# Fitting a minibinder to the sheet of a Bifidobacteriaceae toxin

A protein surface built largely from β-strands poses two chemical problems. Its exposed backbone amides accept a partner only at the right distance and angle, while its nonpolar side chains need a complementary shape to shield them from water. The target here, a toxin from Bifidobacteriaceae (possibly one domain of it), presents such a surface to a 71-residue minibinder.

Target sequence: MAIRFDPKSAYKHFDEDHLNEEEILKAMAKPIWFALVDPNDVSNPPSSKGTVVALVICLRHPGAWQDDLIEVLARPQGKDFLVFHVEHLTDKWFKYWKRWGK

Starting binder sequence: EISFLELMAKVVQLYEALLESNPDLAEFFGFPVSPDNPAEDFLRALSRAAGGRRPSPRFRRLFREVKRDLQ

Predicted complex (target, then binder):
């Protein structure tokens, strides 16, 4: 199983949010929350039809505080995942987490 | 020991197997991530999503594989 980053979309916020792949991969290994999301609820859904989207909410690094959370959206590709979106946790996905994270 | 990312991949496969036999599943759900027993939490959440329906042979096979990989 591999985690890959979509070259067309995954890096959109990297400079703005000071992100890097190694840090994201480490953060995803110990998430705070995980969900399967309907692709229709994603603003820029992947072109693949009929699949789910994985939402991972995690601390940017160990020992980070609550305000240093990131959201990761990925779609399955066989046994692998393709990350197509990463940024600091937005209000949209924070509210989704609180609604469903009981 | 299975990593969370490998567990995530198995959970997606199990959910897709549920959708094949239960296409009217409308809700997505969060999975609590617990260091003590994450696999049982995921499997319990998937069972709740199935709504007590009898799982398919594919689902049962994948479920056993996940439980075995977590031991």
């Amino acid at each position: 199983m591999a985690i890959r980053f979509d070259p067309k979309s995954a890096y959109k916020h990297f400079d703005e949010d000071h992100l890097n792949e190694e840090e994201i991969l480490k953060a995803m290994a110990k998430p705070i929350w995980f969900a399967l999301v309907d692709p229709n609820d994603v603003s820029n859904p992947p072109s693949s039809k009929g699949t789910v989207v994985a939402l991972v909410i995690c601390l940017r690094h160990p020992g980070a505080w609550q305000d240093d959370l990131i959201e990761v959206l990925a779609r399955p590709q066989g046994k692998d995942f393709l990350v197509f979106h990463v940024e600091h946790l937005t209000d949209k996905w924070f509210k989704y987490w609180k609604r469903w994270g009981k | 020991e299975i990593s969370f990312l490998e567990l995530m991949a198995k959970v997606v496969q199990l959910y897709e197997a549920l959708l094949e036999s239960n296409p009217d599943l409308a809700e997505f759900f969060g999975f609590p991530v617990s260091p003590d027993n994450p696999a049982e939490d995921f499997l319990r959440a998937l069972s709740r999503a199935a709504g007590g329906r009898r799982p398919s042979p594919r689902f049962r096979r994948l479920f056993r594989e996940v439980k075995r990989d977590l031991q």

All structures and binding effects described here are predictions from modelled interfaces, not measurements.

At the start, the binder's first helix lays Phe4, Leu5, Met8, Ala9, Val12 and Tyr15 across a mostly hydrophobic face that includes target Pro31, Phe34, Leu36 and Phe81. Binder Phe31, in a short strand, makes a backbone hydrogen bond with target Phe34. Each round alters the best design so far, called the reference, and is judged against it. All substitutions are in the binder.

## Round 1: Glu27→Leu, Phe28→Pro and Leu46→Phe

With these substitutions installed, the binder is predicted to prove far superior, and it becomes the reference. In the loop before the binder's strand, Glu27 has no lasting contact, whereas leucine reaches target Leu36, Asp38 and Val52. Pro28 keeps the phenylalanine's contact with target Val37 and trades Leu36 for the helical residues Tyr96 and Trp100. Binder Phe29 also gains a backbone hydrogen bond with target Leu36.

Proline stiffens a loop and fits well against aromatic rings, so better burial and strand pairing may both contribute. Position 46, in the second helix, stays off the interface, but no single substitution can be given the credit.

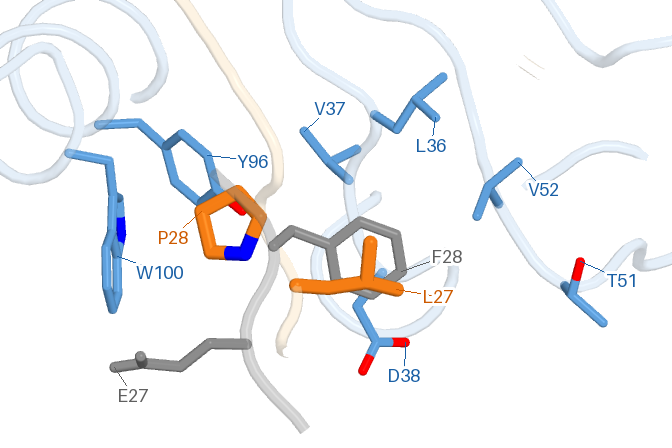
Phe28→Pro and Glu27→Leu near target Leu36, Val37, Asp38, Val52, Tyr96 and Trp100, with old side chains in gray, new ones in orange and target residues in blue. Here and below, any dashes link polar atoms that lie close in one sampled model; the text goes by what most predictions agree on, which may be fewer bonds.

## Round 2: Ala9→Arg and Val11→Ala

After this pair of changes in the first helix, the binder is expected to bind tighter, and both are carried forward. Ala9 only grazes the target, while the long arginine side chain lies against target Lys79. Ala11 retains the valine's contact with target Phe34 but not with Leu36. The added reach at position 9 is a plausible source of the gain, though the two effects are not separated.

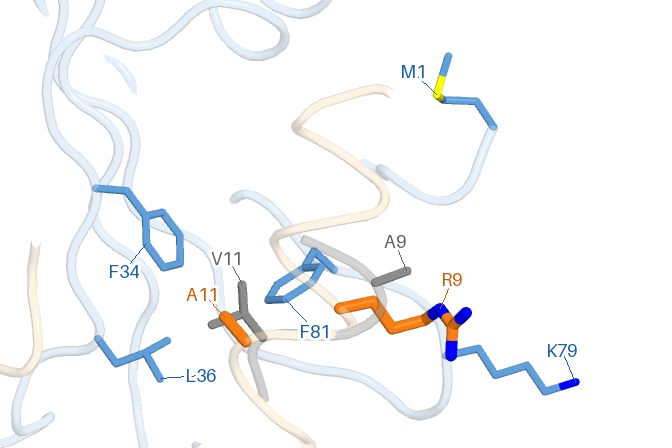
Ala9→Arg and Val11→Ala with target Phe34, Leu36, Lys79 and Phe81.

## Round 3: Met8→Ile, Leu27→Glu, Pro28→Leu and Val33→Gln

This variant is computed to bind far more loosely than the reference and is set aside. The model finds no reliable arrangement for the complex, so only the old contacts can be read. Met8 sits among target Met28, Phe34, Val56 and Phe81, where a flexible chain may fit better than branched isoleucine. The loop also gives up Leu27 and Pro28, returning a negative charge near target Asp38, and Val33 beside target Pro31 turns polar. Any of these could be costly.

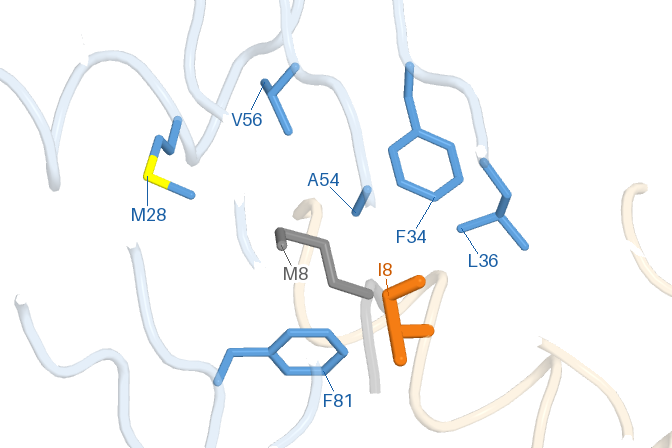
Met8→Ile with target Met28, Phe34, Val56 and Phe81.

## Round 4: Phe29→Ile

With Ile29 installed, the binder is predicted to be superior and takes over as the reference. Either residue at this strand position hydrogen-bonds to target Leu36 through the backbone. The differences appear elsewhere: binder Phe4 reaches target Val56, Arg9 bonds to the backbone of target Lys79, and Leu5 leaves target Met28 and Ala29. Isoleucine may support the strand better or reseat the binder, but its own contacts do not explain the gain.

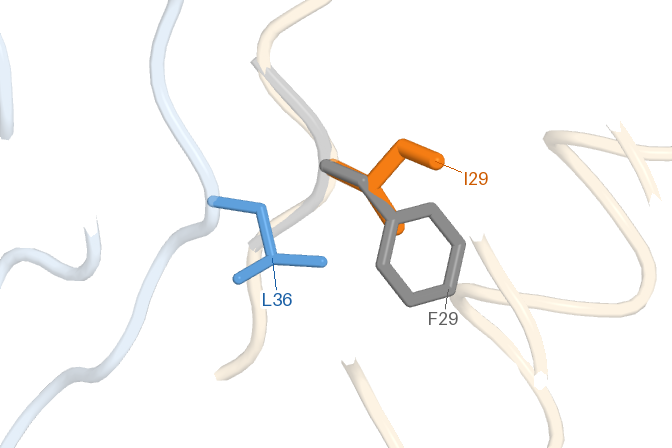
Phe29→Ile beside target Leu36.

## Round 5: Arg48→Gln

After Arg48→Gln, the binder is expected to bind about as before, so the reference stands. Neither residue holds a persistent target contact from this site in the second helix, which suggests that the charge matters little. Binder Phe4 slips away from target Val56 at no evident cost.

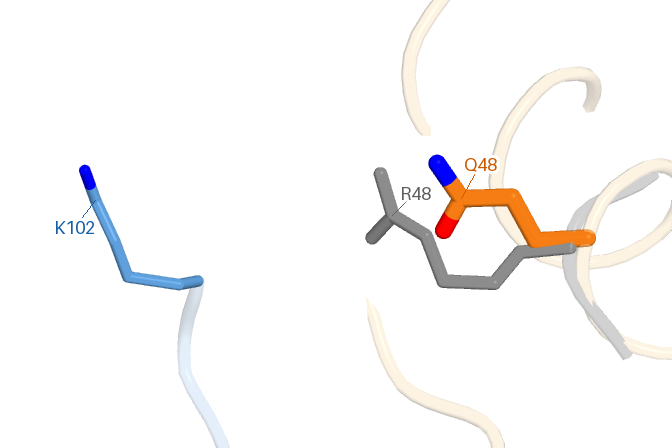
Arg48→Gln with target Lys102.

## Round 6: Ile29→Val

The valine variant is computed to bind more loosely than the reference, and isoleucine stays. The backbone bond with target Leu36 survives, leaving no visible cause at the interface. Both residues are β-branched and favor strands, so that property alone cannot explain the preference. Isoleucine's extra carbon may help fill space within the binder.

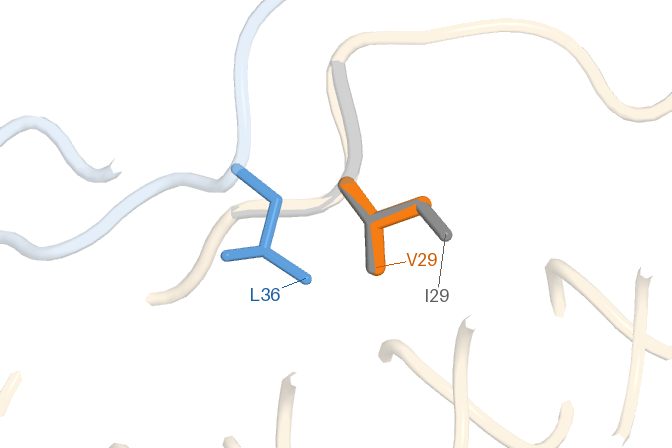
Ile29→Val beside target Leu36.

## Round 7: Gln13→Asp and Ile29→Leu

With Asp13 and Leu29 installed, the binder is predicted to be inferior, and neither is kept. Position 13 in the first helix remains out of contact, and Leu29 preserves the backbone bond with target Leu36. Binder Leu5, Glu6 and Arg9 now touch target Met1, but Arg9 loses its hydrogen bond to target Lys79. Position 29 may need isoleucine's shape as well as its size, although aspartate, a poor helix former, could also be responsible.

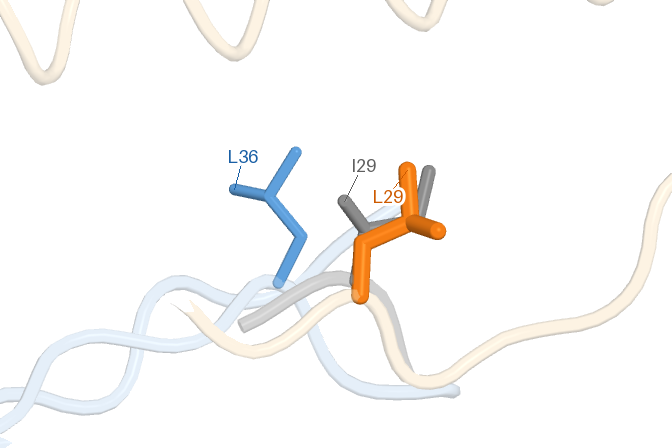
Ile29→Leu beside target Leu36.

## Round 8: Leu5→Pro, Leu27→Ala and Gly30→Tyr

After these substitutions, the binder is expected to bind more loosely, and the reference is unchanged. Tyr30 goes well beyond glycine's glancing contacts in the strand, meeting target Trp33, Ala35, Trp100 and Gly101 and hydrogen-bonding to the Trp100 backbone. However, Ala27 touches only target Trp100, abandoning the leucine's patch around target Leu36. Pro5 loses target Phe81 and may strain the first helix, and the Arg9 bond to target Lys79 disappears. These losses appear to outweigh whatever tyrosine adds.

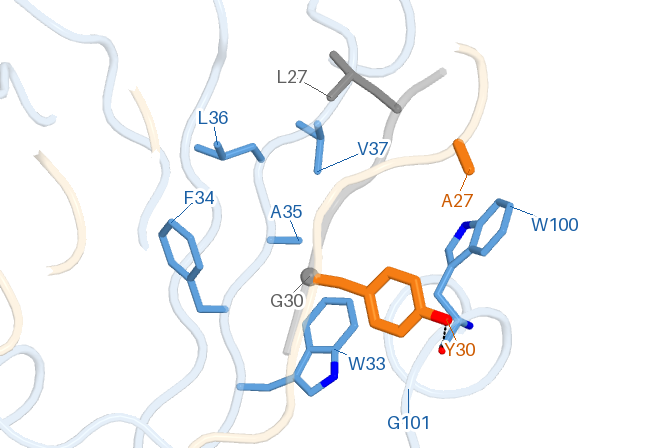
Gly30→Tyr and Leu27→Ala with target Trp33, Ala35, Leu36, Val37, Trp100 and Gly101.

## Round 9: Phe4→Ala, Ala11→Phe, Tyr15→Lys and Gly30→Leu

This combination is computed to bind far more loosely than the reference and is dropped. No trustworthy complex emerges. In the reference, Phe4 covers target Ala29, Pro31, Phe34 and Val56, and Tyr15 covers target Leu36 and Val52. The variant strips away both rings while adding bulk at positions 11 and 30, each close to target Phe34. Lost burial and new crowding are both plausible causes.

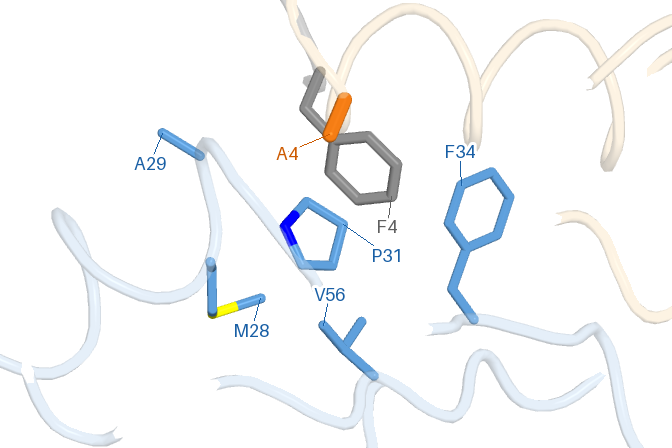
Phe4→Ala with target Ala29, Pro31, Phe34 and Val56.

## Round 10: Leu27→Ile

With Ile27 installed, the binder is predicted to be inferior, so leucine remains. Leucine spans target Leu36, Val37, Asp38 and Val52, whereas its isomer retains only Asp38. The two are similarly hydrophobic, which points to shape: branching next to the backbone seems to keep the side chain from reaching the nonpolar patch.

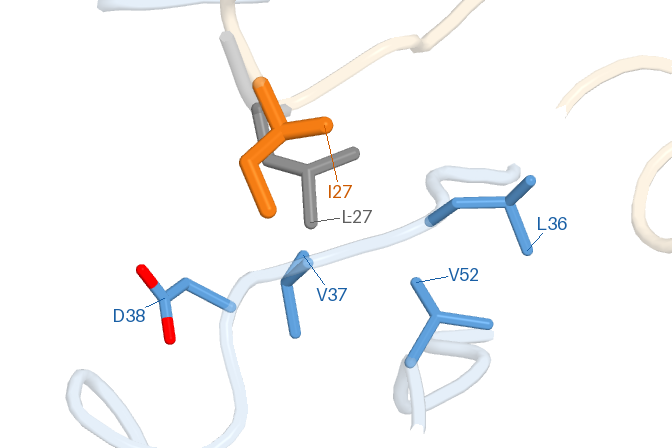
Leu27→Ile with target Leu36, Val37, Asp38 and Val52.

## Round 11: Phe31→Ile

After Phe31→Ile, the binder is expected to bind more loosely, and the change is discarded. Isoleucine still touches target Phe34 and keeps the backbone bond to it. Further along, binder Pro32 loses target Trp33, and Val33 loses its backbone bond with target Ile32. The broad aromatic ring may help hold this segment in position for strand pairing.

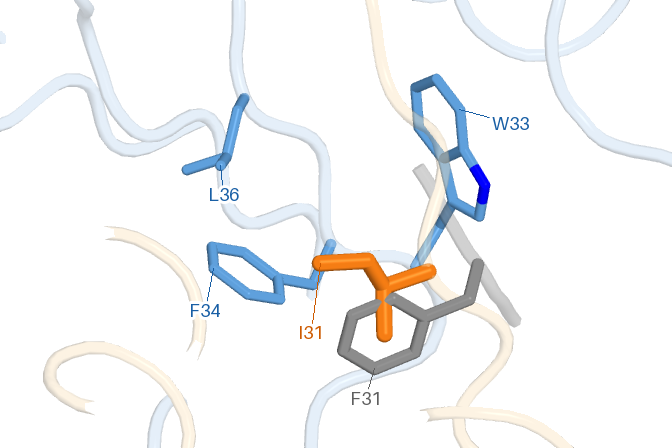
Phe31→Ile with target Trp33, Phe34 and Leu36.

## Round 12: Phe4→Lys

The lysine variant is computed to bind more loosely than the reference and is not retained. Of the phenylalanine's partners, target Ala29, Pro31, Phe34 and Val56, only Pro31 remains. Binder Leu5 shifts from target Ile3 toward Met1, Met28 and Ala29, apparently without compensating. A slender, charged side chain is probably a poor cover for this nonpolar surface.

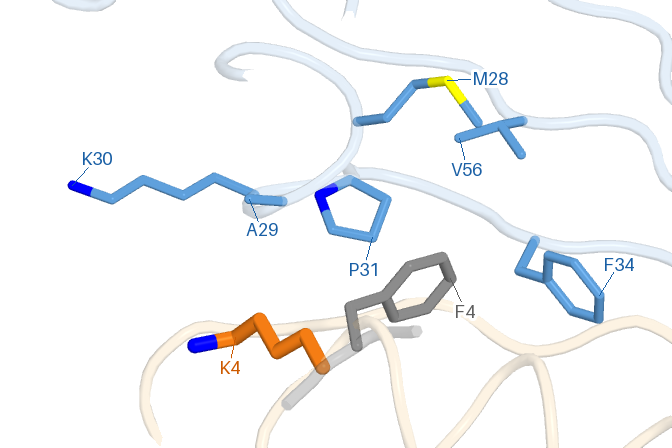
Phe4→Lys with target Ala29, Pro31, Phe34 and Val56.

## Round 13: Pro32→Ala

With Ala32 installed, the binder is predicted to be about equivalent, and the reference keeps its proline. That proline rests against target Trp33, while alanine merely brushes target Ile32 and Trp33. The ring contact at this strand position therefore seems to contribute little.

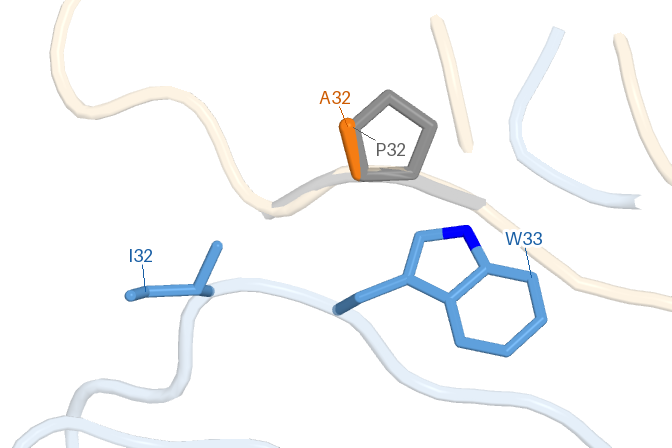
Pro32→Ala with target Ile32 and Trp33.

## Round 14: Ile29→Pro, Pro32→Asp and Asp41→Ala

After these substitutions, the binder is expected to bind far more loosely, and the reference stands. Proline has no amide hydrogen to donate, and position 29 loses its backbone bond with target Leu36. Pro29 touches target Trp100 instead, while binder Pro28 loses both Tyr96 and Trp100. Asp32 still meets target Trp33, and position 41 in the second helix stays off the interface. A new bond from binder Phe31 to target Trp33 does not offset the losses, for which Pro29 is the leading suspect.

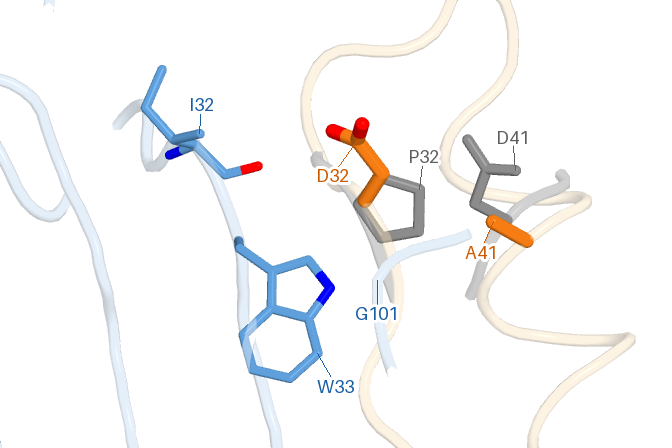
Pro32→Asp and Asp41→Ala with target Ile32, Trp33 and Gly101.

## Round 15: Leu5→Ser, Leu27→Ala, Phe31→Gln and Val33→Tyr

This variant is computed to bind far more loosely than the reference and goes no further. Ser5 exchanges target Ala2, Ile3 and Phe81 for Met1, and Ala27 again reaches only target Trp100. Gln31 and Tyr33 keep their backbone bonds but lose side-chain contact with target Phe34 and Ile32, respectively. The Arg9 bond to target Lys79 also goes. Strand pairing seems insufficient once so much nonpolar contact is removed.

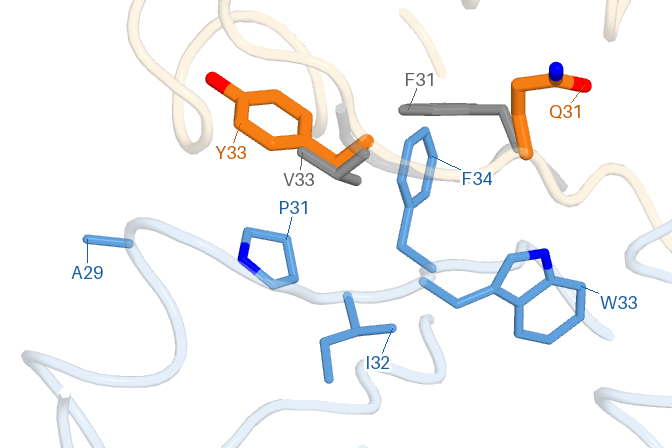
Val33→Tyr and Phe31→Gln with target Pro31, Ile32, Trp33 and Phe34.

## Round 16: Phe4→Leu and Phe31→Lys

With Leu4 and Lys31 installed, the binder is predicted to be far inferior, so both phenylalanines stay. Leu4 touches target Met28 in place of the ring's broader footprint. Lys31 only skims the target and lacks the backbone bond with target Phe34, while Arg9 loses its bond to target Lys79. Both replaced rings lie against target Phe34 in the reference, so uncovering that residue from both directions may explain the size of the loss.

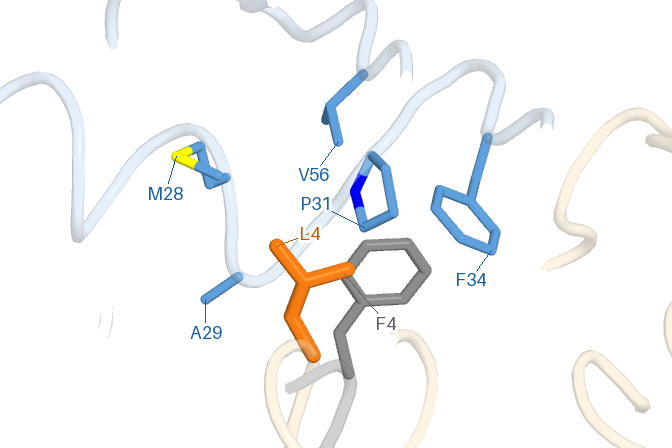
Phe4→Leu with target Met28, Ala29, Pro31, Phe34 and Val56.

## Round 17: Tyr15→His, Pro32→Asp, Val33→Ala and Asp41→Ala

After these substitutions, the binder is expected to bind tighter, and all are carried forward. His15 preserves the tyrosine's contacts with target Leu36 and Val52. Asp32 has only a fleeting touch where proline met target Trp33, and Ala41 stays clear. Ala33 keeps target Pro31 and the backbone bond with Ile32, while its side-chain contact moves from Ile32 to Trp33. The backbone of binder Phe31 now bonds to target Trp33, and that of binder Ser34 to target Ile32, although Phe4 and Leu27 lose target Val56 and Val52, respectively.

The smaller residue at position 33 may let the chains pair more closely, but no substitution is isolated. The presence of Asp32 and Ala41 here strengthens the case against Pro29 in round 14.

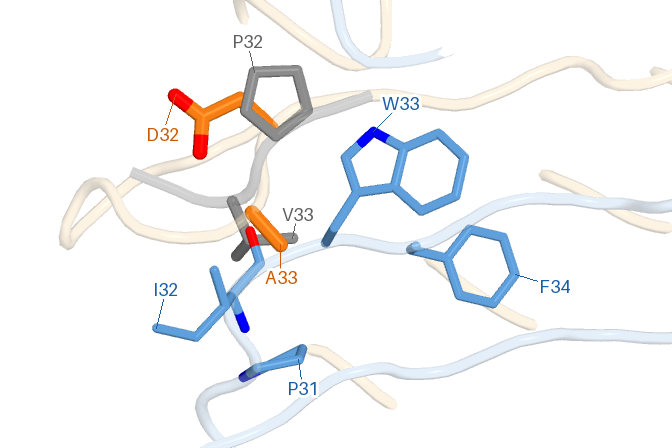
Val33→Ala and Pro32→Asp with target Pro31, Ile32, Trp33 and Phe34.

## The resulting design

The round 17 design is the best overall, combining the substitutions of rounds 1, 2, 4 and 17. It is predicted to bind far better than the starting binder, through a confidently modelled interface in which Arg9 also forms a salt bridge with target Asp80.

Final binder sequence: EISFLELMRKAVQLHEALLESNPDLALPIGFDASPDNPAEAFLRAFSRAAGGRRPSPRFRRLFREVKRDLQ

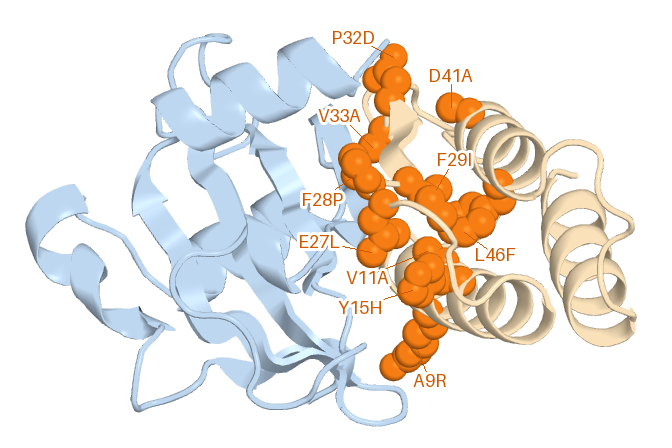
The whole final complex, with the target in pale blue, the binder in pale orange and side chains that differ from the start as orange spheres.

## What this target wants from a binder

The predictions favor backbone pairing along target Ile32 to Leu36, supplied by binder positions 29, 31, 33 and 34, together with nonpolar cover for the adjoining face. Phenylalanine is preferred at binder positions 4 and 31, both against target Phe34. Leu5, Met8 and Val12 surround target Phe81, and a ring at position 15, tyrosine or histidine, covers target Leu36 and Val52. At the polar rim, arginine at position 9 reaches target Lys79 and Asp80.

In the loop and strand, the favored designs carry leucine at 27 for the patch around target Leu36, proline at 28 against target Tyr96 and Trp100, and isoleucine at 29. Alanine serves at 11 and 33, while positions 32, 41 and 48 appear tolerant.

The predictions disfavor replacing either key phenylalanine with a smaller or charged side chain, shortening Leu27, or putting proline at position 29. Even conservative exchanges such as Leu27→Ile and Ile29→Val carry a predicted cost, so hydrophobic side chains here need the right shape as well.